# Shaping a minibinder around the tail of a MoaD/ThiS protein

An isoleucine near the end of the target chain sits in a flexible-looking tail, offering a partner both a greasy side chain and a backbone free to form hydrogen bonds. The target is a MoaD/ThiS family protein from Nitrososphaerota, possibly a single domain of it, and the binder is a 92-residue miniprotein. Nothing here has been made or tested; structures and binding outcomes alike are predictions.

Target sequence: MRVELIGYLKAEAGSEYVEVKVGGGVGLVEALKMLPEKVRKHVIDEETGKPVSGLLILVNGSEVKLSQVYGVKVNEDDIITLIPAIHGGYER

Starting binder: MEIYEIFKNEDAAYIIYRDKDGILYIDFFYKGNVVRIKIGKGEYTIAPYLVNGYYIFKIEPEDSDNTYFIVIDEDMNVKYITDMSELLKLIQ

Predicted starting complex, target first:
Amino acid sequence: MRVELIGYLKAEAGSEYVEVKVGGGVGLVEALKMLPEKVRKHVIDEETGKPVSGLLILVNGSEVKLSQVYGVKVNEDDIITLIPAIHGGYER
Amino acid sequence: MEIYEIFKNEDAAYIIYRDKDGILYIDFFYKGNVVRIKIGKGEYTIAPYLVNGYYIFKIEPEDSDNTYFIVIDEDMNVKYITDMSELLKLIQ
């Protein structure tokens, strides 16, 4: 499974994408938890185990809303695109 | 007026607010210029993104499935996008 990294995720990973080995298919959230820590910490909320608020997730170019992520399975052929929201990490 | 969010970095700022009539707006500031974007009276979830120099606001009305994206380029041109494939062309 290829995970395309947009915005600051690309800078954090040092790559435009990462490969994740999911075998015969897994839940989308489970697959996201397999990301390298330097990316995963911005994608999965460690306290809740859920995708971070505002994360835009595409599976093969189609949006998967955060309310729907637990009903989605992904396989080795899938292309996932992750676009992080701007957090108030600058000034407020 | 009711302010929901203020954001600023080195280049840009925006403010999300309602006026006295309950109309939601985004004022976007860049290089001494401002554009005011009218959203509407309803309840919305708004998520901000910065991708390839574009400021993007995902607008999700709470009372419908009519999600759309507001895209602001470096020249302060504002574009409304409802199709994910069109959005992907901007961020590739």
């Amino acid at each position: 499974m290829r995970v395309e990294l947009i915005g600051y995720l690309k800078a954090e990973a040092g790559s435009e994408y990462v490969e994740v080995k999911v075998g015969g298919g897994v839940g989308l959230v489970e697959a996201l938890k397999m990301l390298p820590e330097k990316v995963r910490k911005h994608v999965i909320d460690e306290e809740t185990g859920k995708p971070v608020s505002g994360l835009l997730i595409l599976v093969n170019g189609s949006e998967v809303k955060l309310s729907q992520v637990y009903g989605v399975k992904v396989n080795e052929d899938d292309i996932i695109t992750l676009i992080p929201a701007i957090h108030g990490g600058y000034e407020r | 007026m009711e302010i929901y969010e203020i954001f600023k970095n080195e280049d840009a700022a925006y403010i999300i607010y309602r006026d006295k009539d309950g109309i939601l707006y985004i004022d976007f500031f860049y290089k001494g210029n401002v554009v005011r974007i009218k959203i509407g009276k309803g309840e919305y979830t708004i998520a901000p993104y910065l991708v390839n120099g574009y400021y993007i606001f995902k607008i999700e009305p709470e009372d419908s499935d009519n999600t759309y994206f507001i895209v602001i380029d470096e020249d302060m041109n504002v574009k409304y996008i409802t199709d994910m494939s069109e959005l992907l062309k901007l961020i590739q």

That isoleucine is target I86. At the start, binder P48 pairs backbones with it, while binder F7, L50 and Y55 touch it too. Binder Y49 hydrogen-bonds to the backbone of target G54 and lies against target L56, I83, P84 and A85. Binder K58 forms a salt bridge with target E63, and the binder's helix covers target L58.

Each round makes replacements in the best binder so far, called the reference, which changes only when a variant beats it.

## P48R and K58Q

For predicted binding, is the P48R, K58Q variant an upgrade or a downgrade? A large downgrade. The model cannot place this binder reliably, so there are no new contacts to read. Arginine puts a charge where strand 5 meets the oily target I86, and glutamine in strand 6 cannot form a salt bridge with target E63. Either could be responsible.

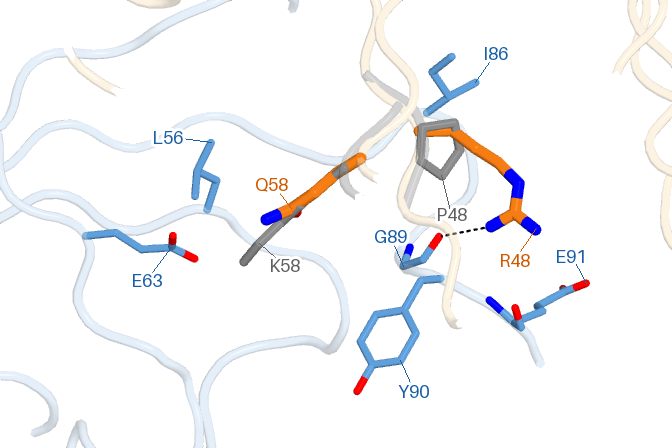
P48R and K58Q near target I86 and E63, with old side chains gray, new ones orange and target residues blue. Throughout, dashed lines are the polar contacts of just the one model drawn; some don't hold up in repeat predictions, and the text doesn't count them.

## P48E and Y49T

If we introduce P48E and Y49T, does predicted binding go down? Yes, sharply. Binder E48 keeps the backbone bond to target I86 but no longer nestles against it. T49 touches target I83 and bonds to the P84 backbone, yet gives up G54, L56 and A85. Strand 5 probably loses too much nonpolar contact.

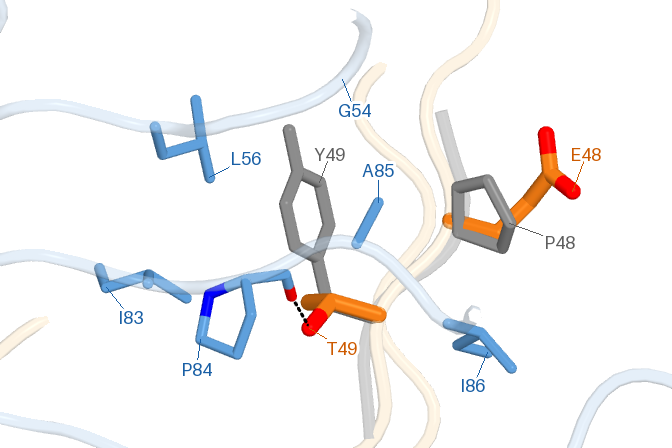
P48E and Y49T beside target G54, L56, I83 and I86.

## M84F and L88Y

Should we prioritize M84F with L88Y when choosing binders to make? There is no particular reason to; predicted binding is about unchanged. Both helix positions let go of target L58. Binder F84 still touches target E63, while Y88 stays against target G61 and hydrogen-bonds to target E4. Gains and losses may cancel.

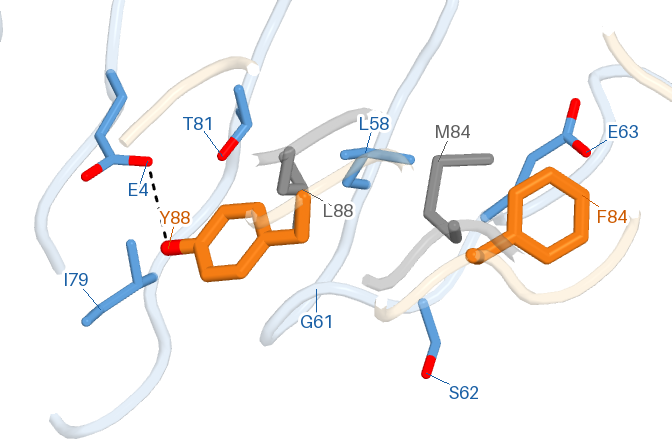
M84F and L88Y near target E4, L58, G61 and E63.

## E5D, P48A and E60D

Would E5D, P48A and E60D disrupt binding? No, they are predicted to enhance it, and this variant becomes the reference. Neither glutamate had a steady target contact. Now binder D5, in strand 1, hydrogen-bonds to target H87, and D60, in strand 6, forms a salt bridge with target K65. A48 preserves proline's contacts with target I86. The shorter acids plausibly position their charges better, though no replacement is tested alone.

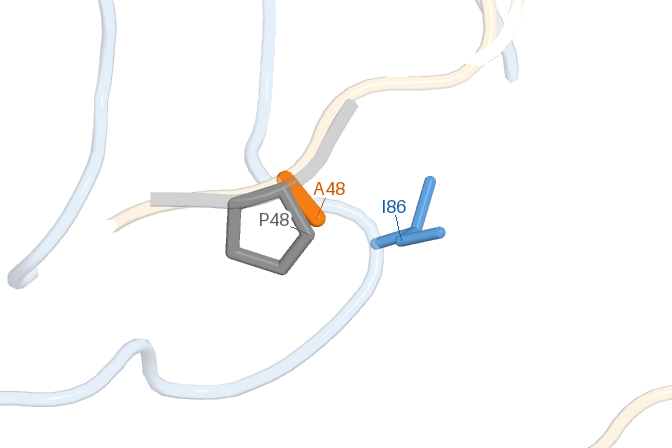
P48A beside target I86.

## I6L, L24W and Y49W

Do I6L, L24W and Y49W give better predicted affinity than the reference has? No, much poorer, with no dependable bound arrangement. Binder I6 and L24 only grazed target H87 and Y90, whereas Y49 was deeply engaged. Tryptophan is bulkier and lacks tyrosine's hydroxyl, making Y49W a suspect, although the other replacements could disturb the binder's own sheet.

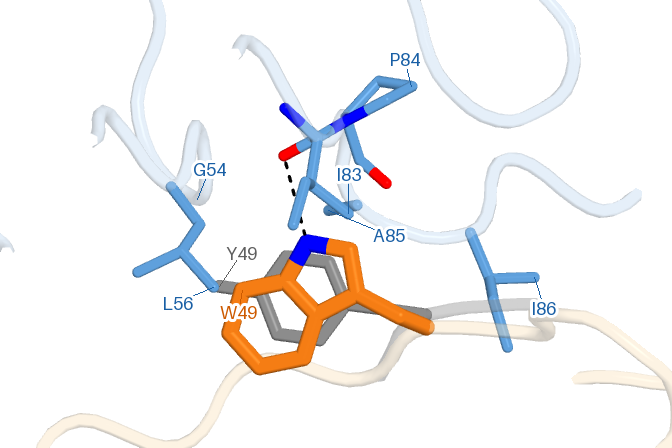
Y49W near target G54, L56, I83 and P84.

## F7T and E62D

Is the target expected to be bound less tightly after F7T and E62D? No, about equally tightly, so the reference stays. Binder T7 keeps target H87 but loses I86, and the shortened loop residue D62 loses target R92. Binder N9 now touches target I86 and binder D5 meets target Y90, which may compensate.

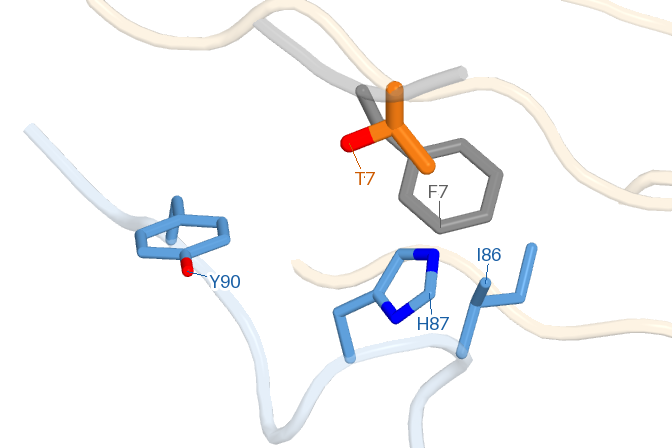
F7T beside target I86, H87 and Y90.

## A48P, K58Q and E62M

Do A48P, K58Q and E62M make a predicted upgrade or downgrade? A downgrade. Binder P48 reaches target H87 and G89 as well as I86, and M62 keeps the contact with target R92. However, Q58 reduces the salt bridge with target E63 to a hydrogen bond. Losing that charge pairing may outweigh the extra contact along the tail.

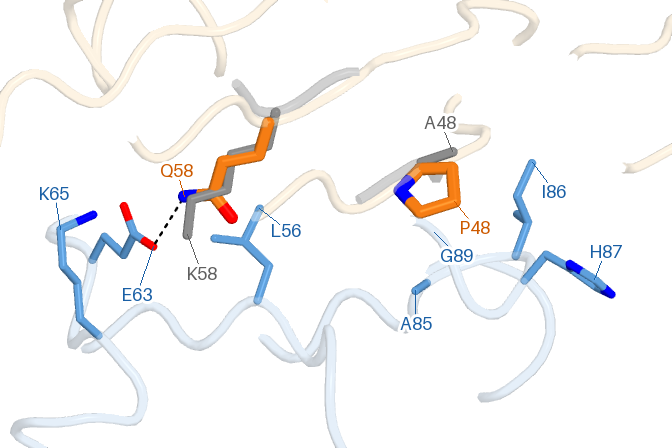
A48P and K58Q near target E63, I86, H87 and G89.

## A48P and K89R

If we introduce A48P with K89R, does modelled binding drop? No, it rises, and both enter the reference. Binder P48 again spreads across target I86, H87 and G89, while binder D5 and I16 also engage target G89. Helix position 89 has no steady target contact before or after. Proline is the likelier contributor, which points to K58Q or E62M as the previous round's problem.

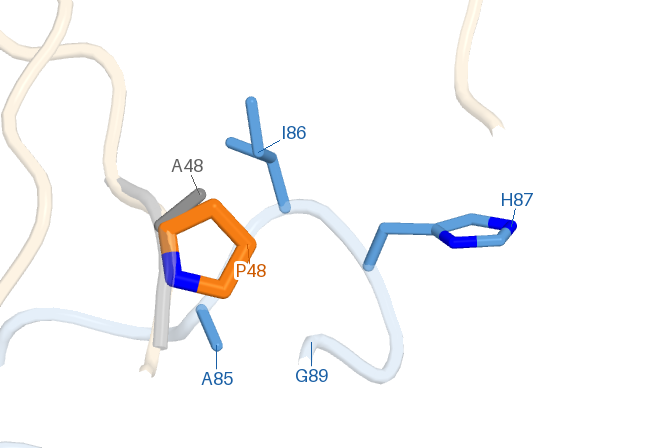
A48P beside target A85, I86, H87 and G89.

## Y14L and L50H

Do Y14L and L50H deserve priority? No, predicted binding falls steeply. Binder H50 still touches target I86, but is a more polar neighbor than leucine. In strand 2, L14 loses tyrosine's faint contact with target H87 and G89, and binder D5 and I16 release G89 too. The tail seems less well supported.

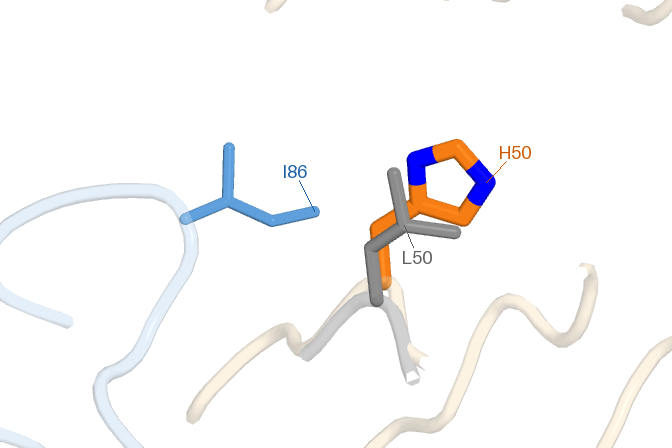
L50H beside target I86.

## F7L, Y49W and L50R

Would F7L, Y49W and L50R disrupt binding? Yes, severely in the prediction, which settles on no trustworthy complex. Binder F7 and L50 both flanked target I86; one shrinks and the other becomes charged. Tryptophan also takes over the tyrosine's place again, so blame cannot be divided.

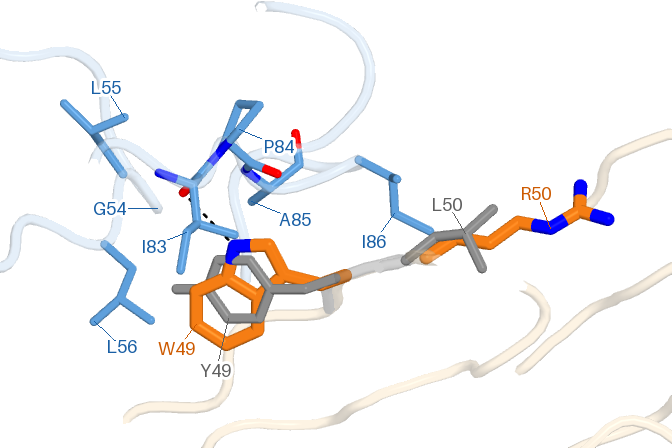
Y49W and L50R near target G54, L56, I83 and I86.

## D5N and R18V

Do D5N and R18V improve on the reference's computed affinity? No, it is poorer. Binder N5 rests against target Y90 but loses aspartate's hydrogen bonds to target H87 and the G89 backbone. In strand 2, valine cannot make arginine's hydrogen bond to target Y90 and merely brushes R92. Both changes remove polar ties to the tail, a likely cost.

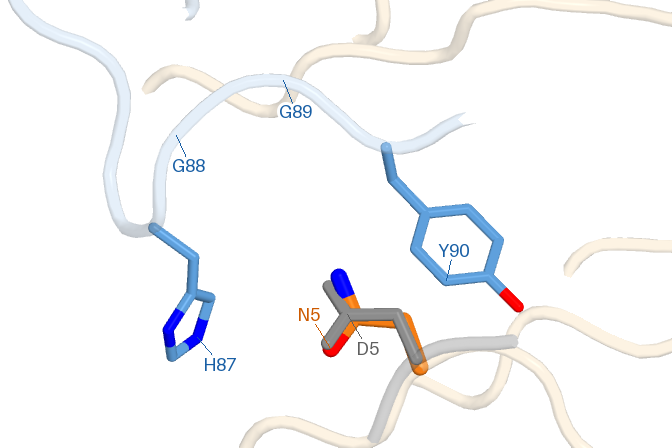
D5N near target H87, G89 and Y90.

## R18Q and Y49T

Will the modelled grip be looser after R18Q and Y49T? Yes, far looser. Binder Q18 hydrogen-bonds to target R92 instead of Y90, while T49 retains only target I83. Threonine now appears in two badly weakened variants with different companions, suggesting that it is too small to cover the tyrosine's patch.

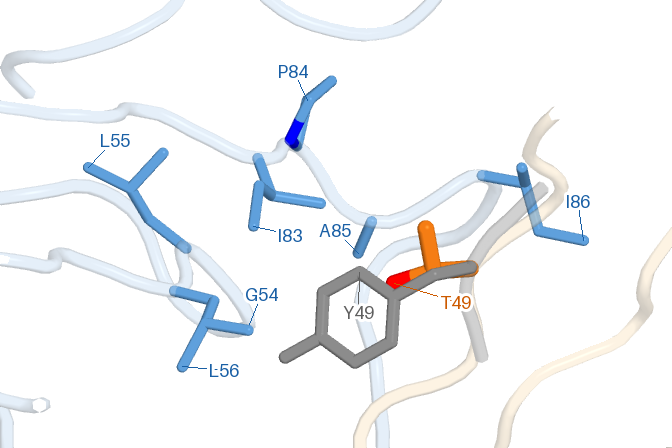
Y49T near target G54, L56, I83 and A85.

## K58E and E62K

Is swapping charges with K58E and E62K an upgrade or a downgrade? A large predicted downgrade. Binder K62 gains a salt bridge with target E91, but E58 loses its contact with target L56 and sets a negative charge beside target E63. Turning that attraction into repulsion probably costs more than the loop gains.

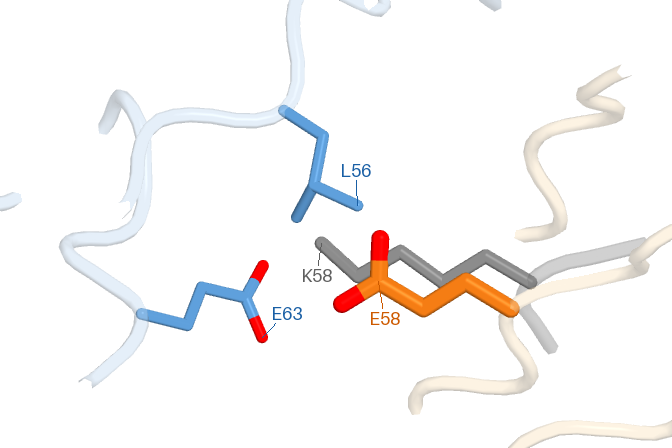
K58E beside target L56 and E63.

## L24F and D60Y

If we bring in L24F and D60Y, is binding expected to go down? Yes, it drops. Neither new ring finds a steady target contact. Strand 3 loses leucine's contact with target Y90, strand 6 loses the salt bridge to target K65, and binder D5 and I16 slip off target G89. The added bulk appears to offer nothing in return.

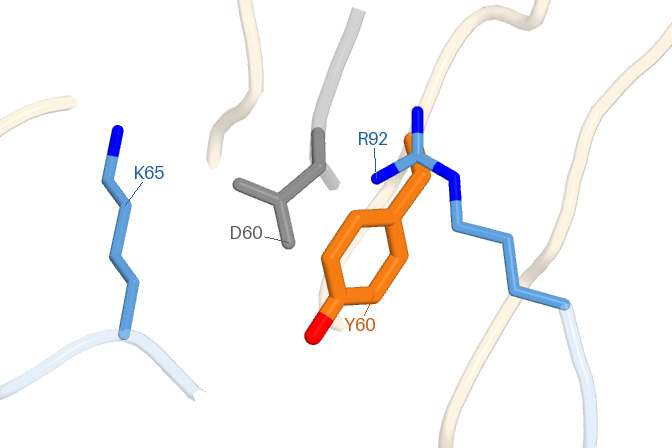
D60Y near target K65 and R92.

## Y44I and M84F

Should Y44I with M84F go high on the list to make? No, predicted binding falls a long way. Binder F84 keeps target L58 and adds E63, but I44, in strand 5, loses the backbone bond to target R92. Contacts with target G89 also fade. Since M84F was tolerated alongside L88Y, Y44I is the stronger suspect.

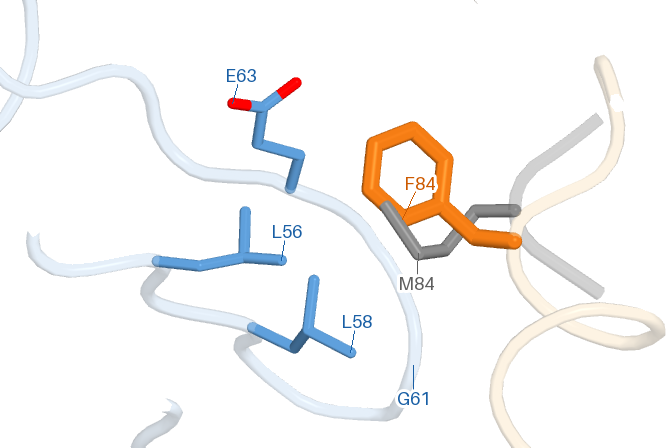
M84F near target L56, L58, G61 and E63.

## F7W and P48M

Would F7W and P48M disturb binding? No, the model shows it enhanced, and both are carried into the reference. Binder W7 keeps target I86 and H87. M48 stays against target I86 and bonds to the backbones of both I86 and H87. Target G89 leaves binder D5, meeting T45 and pairing backbones with I46 instead. Unlike proline, methionine has a backbone NH, which may help extend the pairing. Alanine has one too, so the larger side chains may also matter.

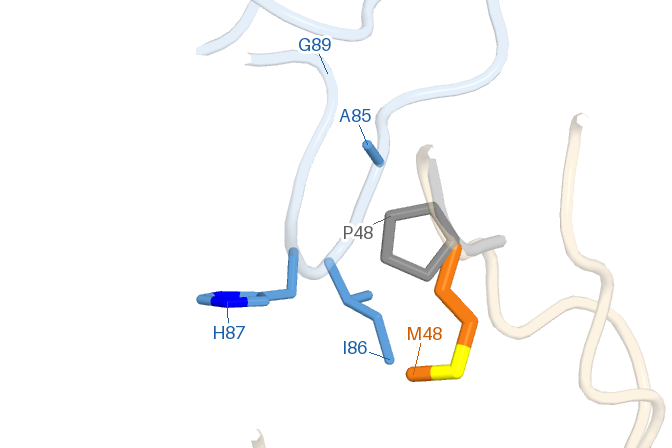
P48M beside target A85, I86, H87 and G89.

## M48Q and M84L

Do M48Q and M84L give better predicted affinity than the reference has? No, far poorer. Binder Q48 holds target I86 but loses the H87 backbone bond, and binder T45 and I46 lose target G89. L84 keeps target L58 and adds E63. Glutamine resembles methionine in length, so its polarity may be what loosens the tail, although M84L is not ruled out.

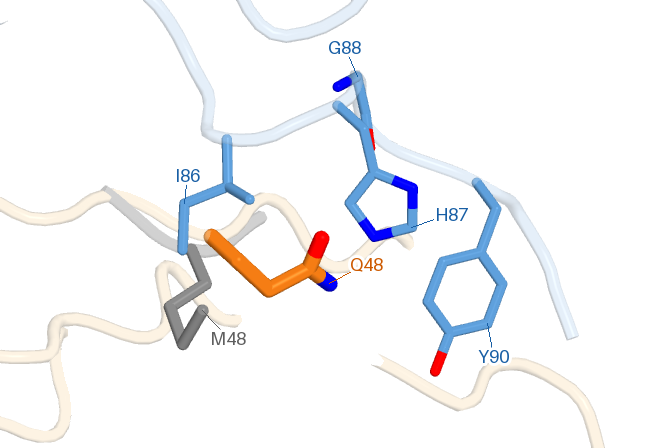
M48Q near target I86, H87, G88 and Y90.

## Y4F, E62R and L88K

Is the target predicted to be held less tightly after Y4F, E62R and L88K? Yes, less tightly. Binder F4 keeps target R92, while R62 and K88 gain salt bridges with target E91 and E4, respectively. K88, however, leaves target L58. Exposed salt bridges compete with water and may not repay that lost nonpolar contact.

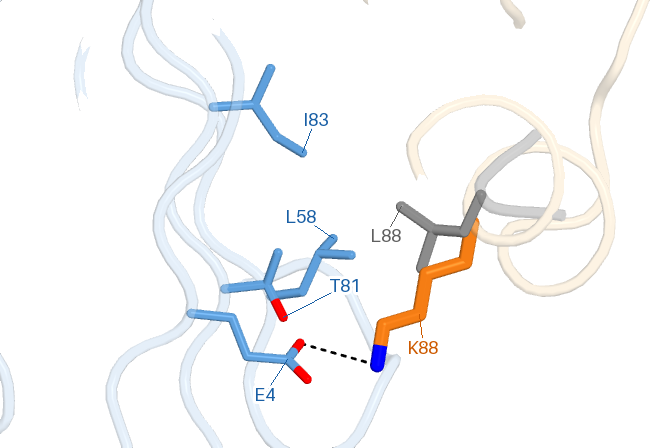
L88K near target E4, L58, T81 and I83.

## Y49H and K58I

For modelled binding, are Y49H and K58I an upgrade or a downgrade? A large downgrade, leaving the binder's placement uncertain. Histidine is shorter and more polar than the tyrosine that spanned target G54, L56 and I83 through A85, and isoleucine cannot pair charges with target E63. Either loss could explain the result.

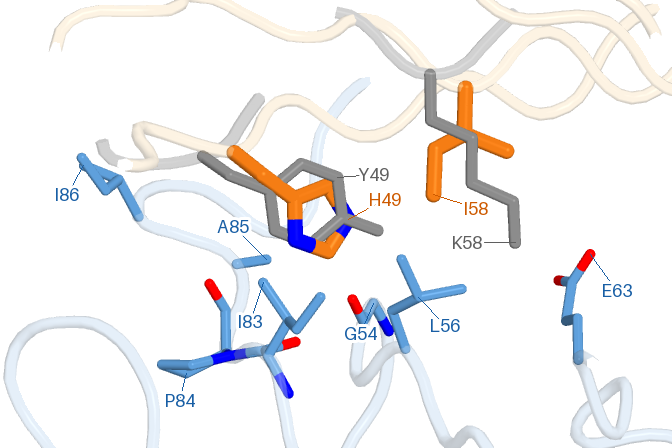
Y49H and K58I near target G54, L56, E63 and I83.

## The resulting binder

The best design is the reference established by F7W and P48M, which also carries E5D, E60D and K89R. It is predicted to bind far better than the start, and its interface is modelled with confidence.

Final binder: MEIYDIWKNEDAAYIIYRDKDGILYIDFFYKGNVVRIKIGKGEYTIAMYLVNGYYIFKIDPEDSDNTYFIVIDEDMNVKYITDMSELLRLIQ

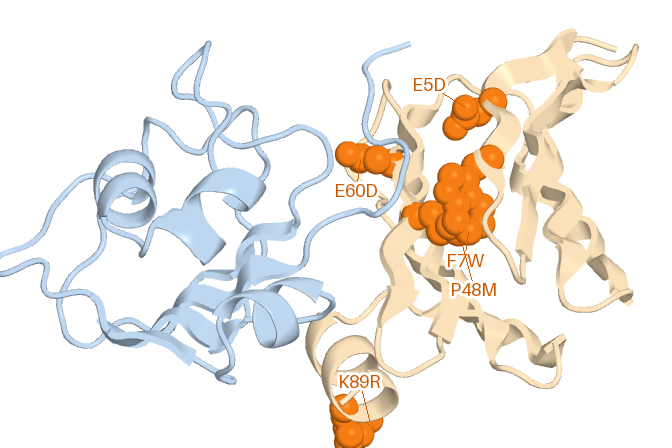
The whole final complex, with the target pale blue, the binder pale orange and side chains that differ from the start as orange spheres.

## What this target wants

The predictions favor a binder whose strand 5 pairs backbones with target I86, H87 and G89. Around target I86 they favor nonpolar side chains: methionine at binder position 48, leucine at 50 and, less strictly, an aromatic ring at 7. They consistently favor tyrosine at binder position 49, bonding to target G54 and covering L56 and I83 through A85.

At the edges, they favor binder D5 beside target H87, binder K58 opposite target E63, binder D60 opposite target K65, and nonpolar helix residues at 84 and 88 over target L58.

They argue against polar or charged side chains at binder positions 48 and 50, replacing Y49, removing the positive charge at 58, and trading nonpolar contact for peripheral salt bridges. Because replacements were always made in groups, each of these preferences is an inference from the pattern across rounds.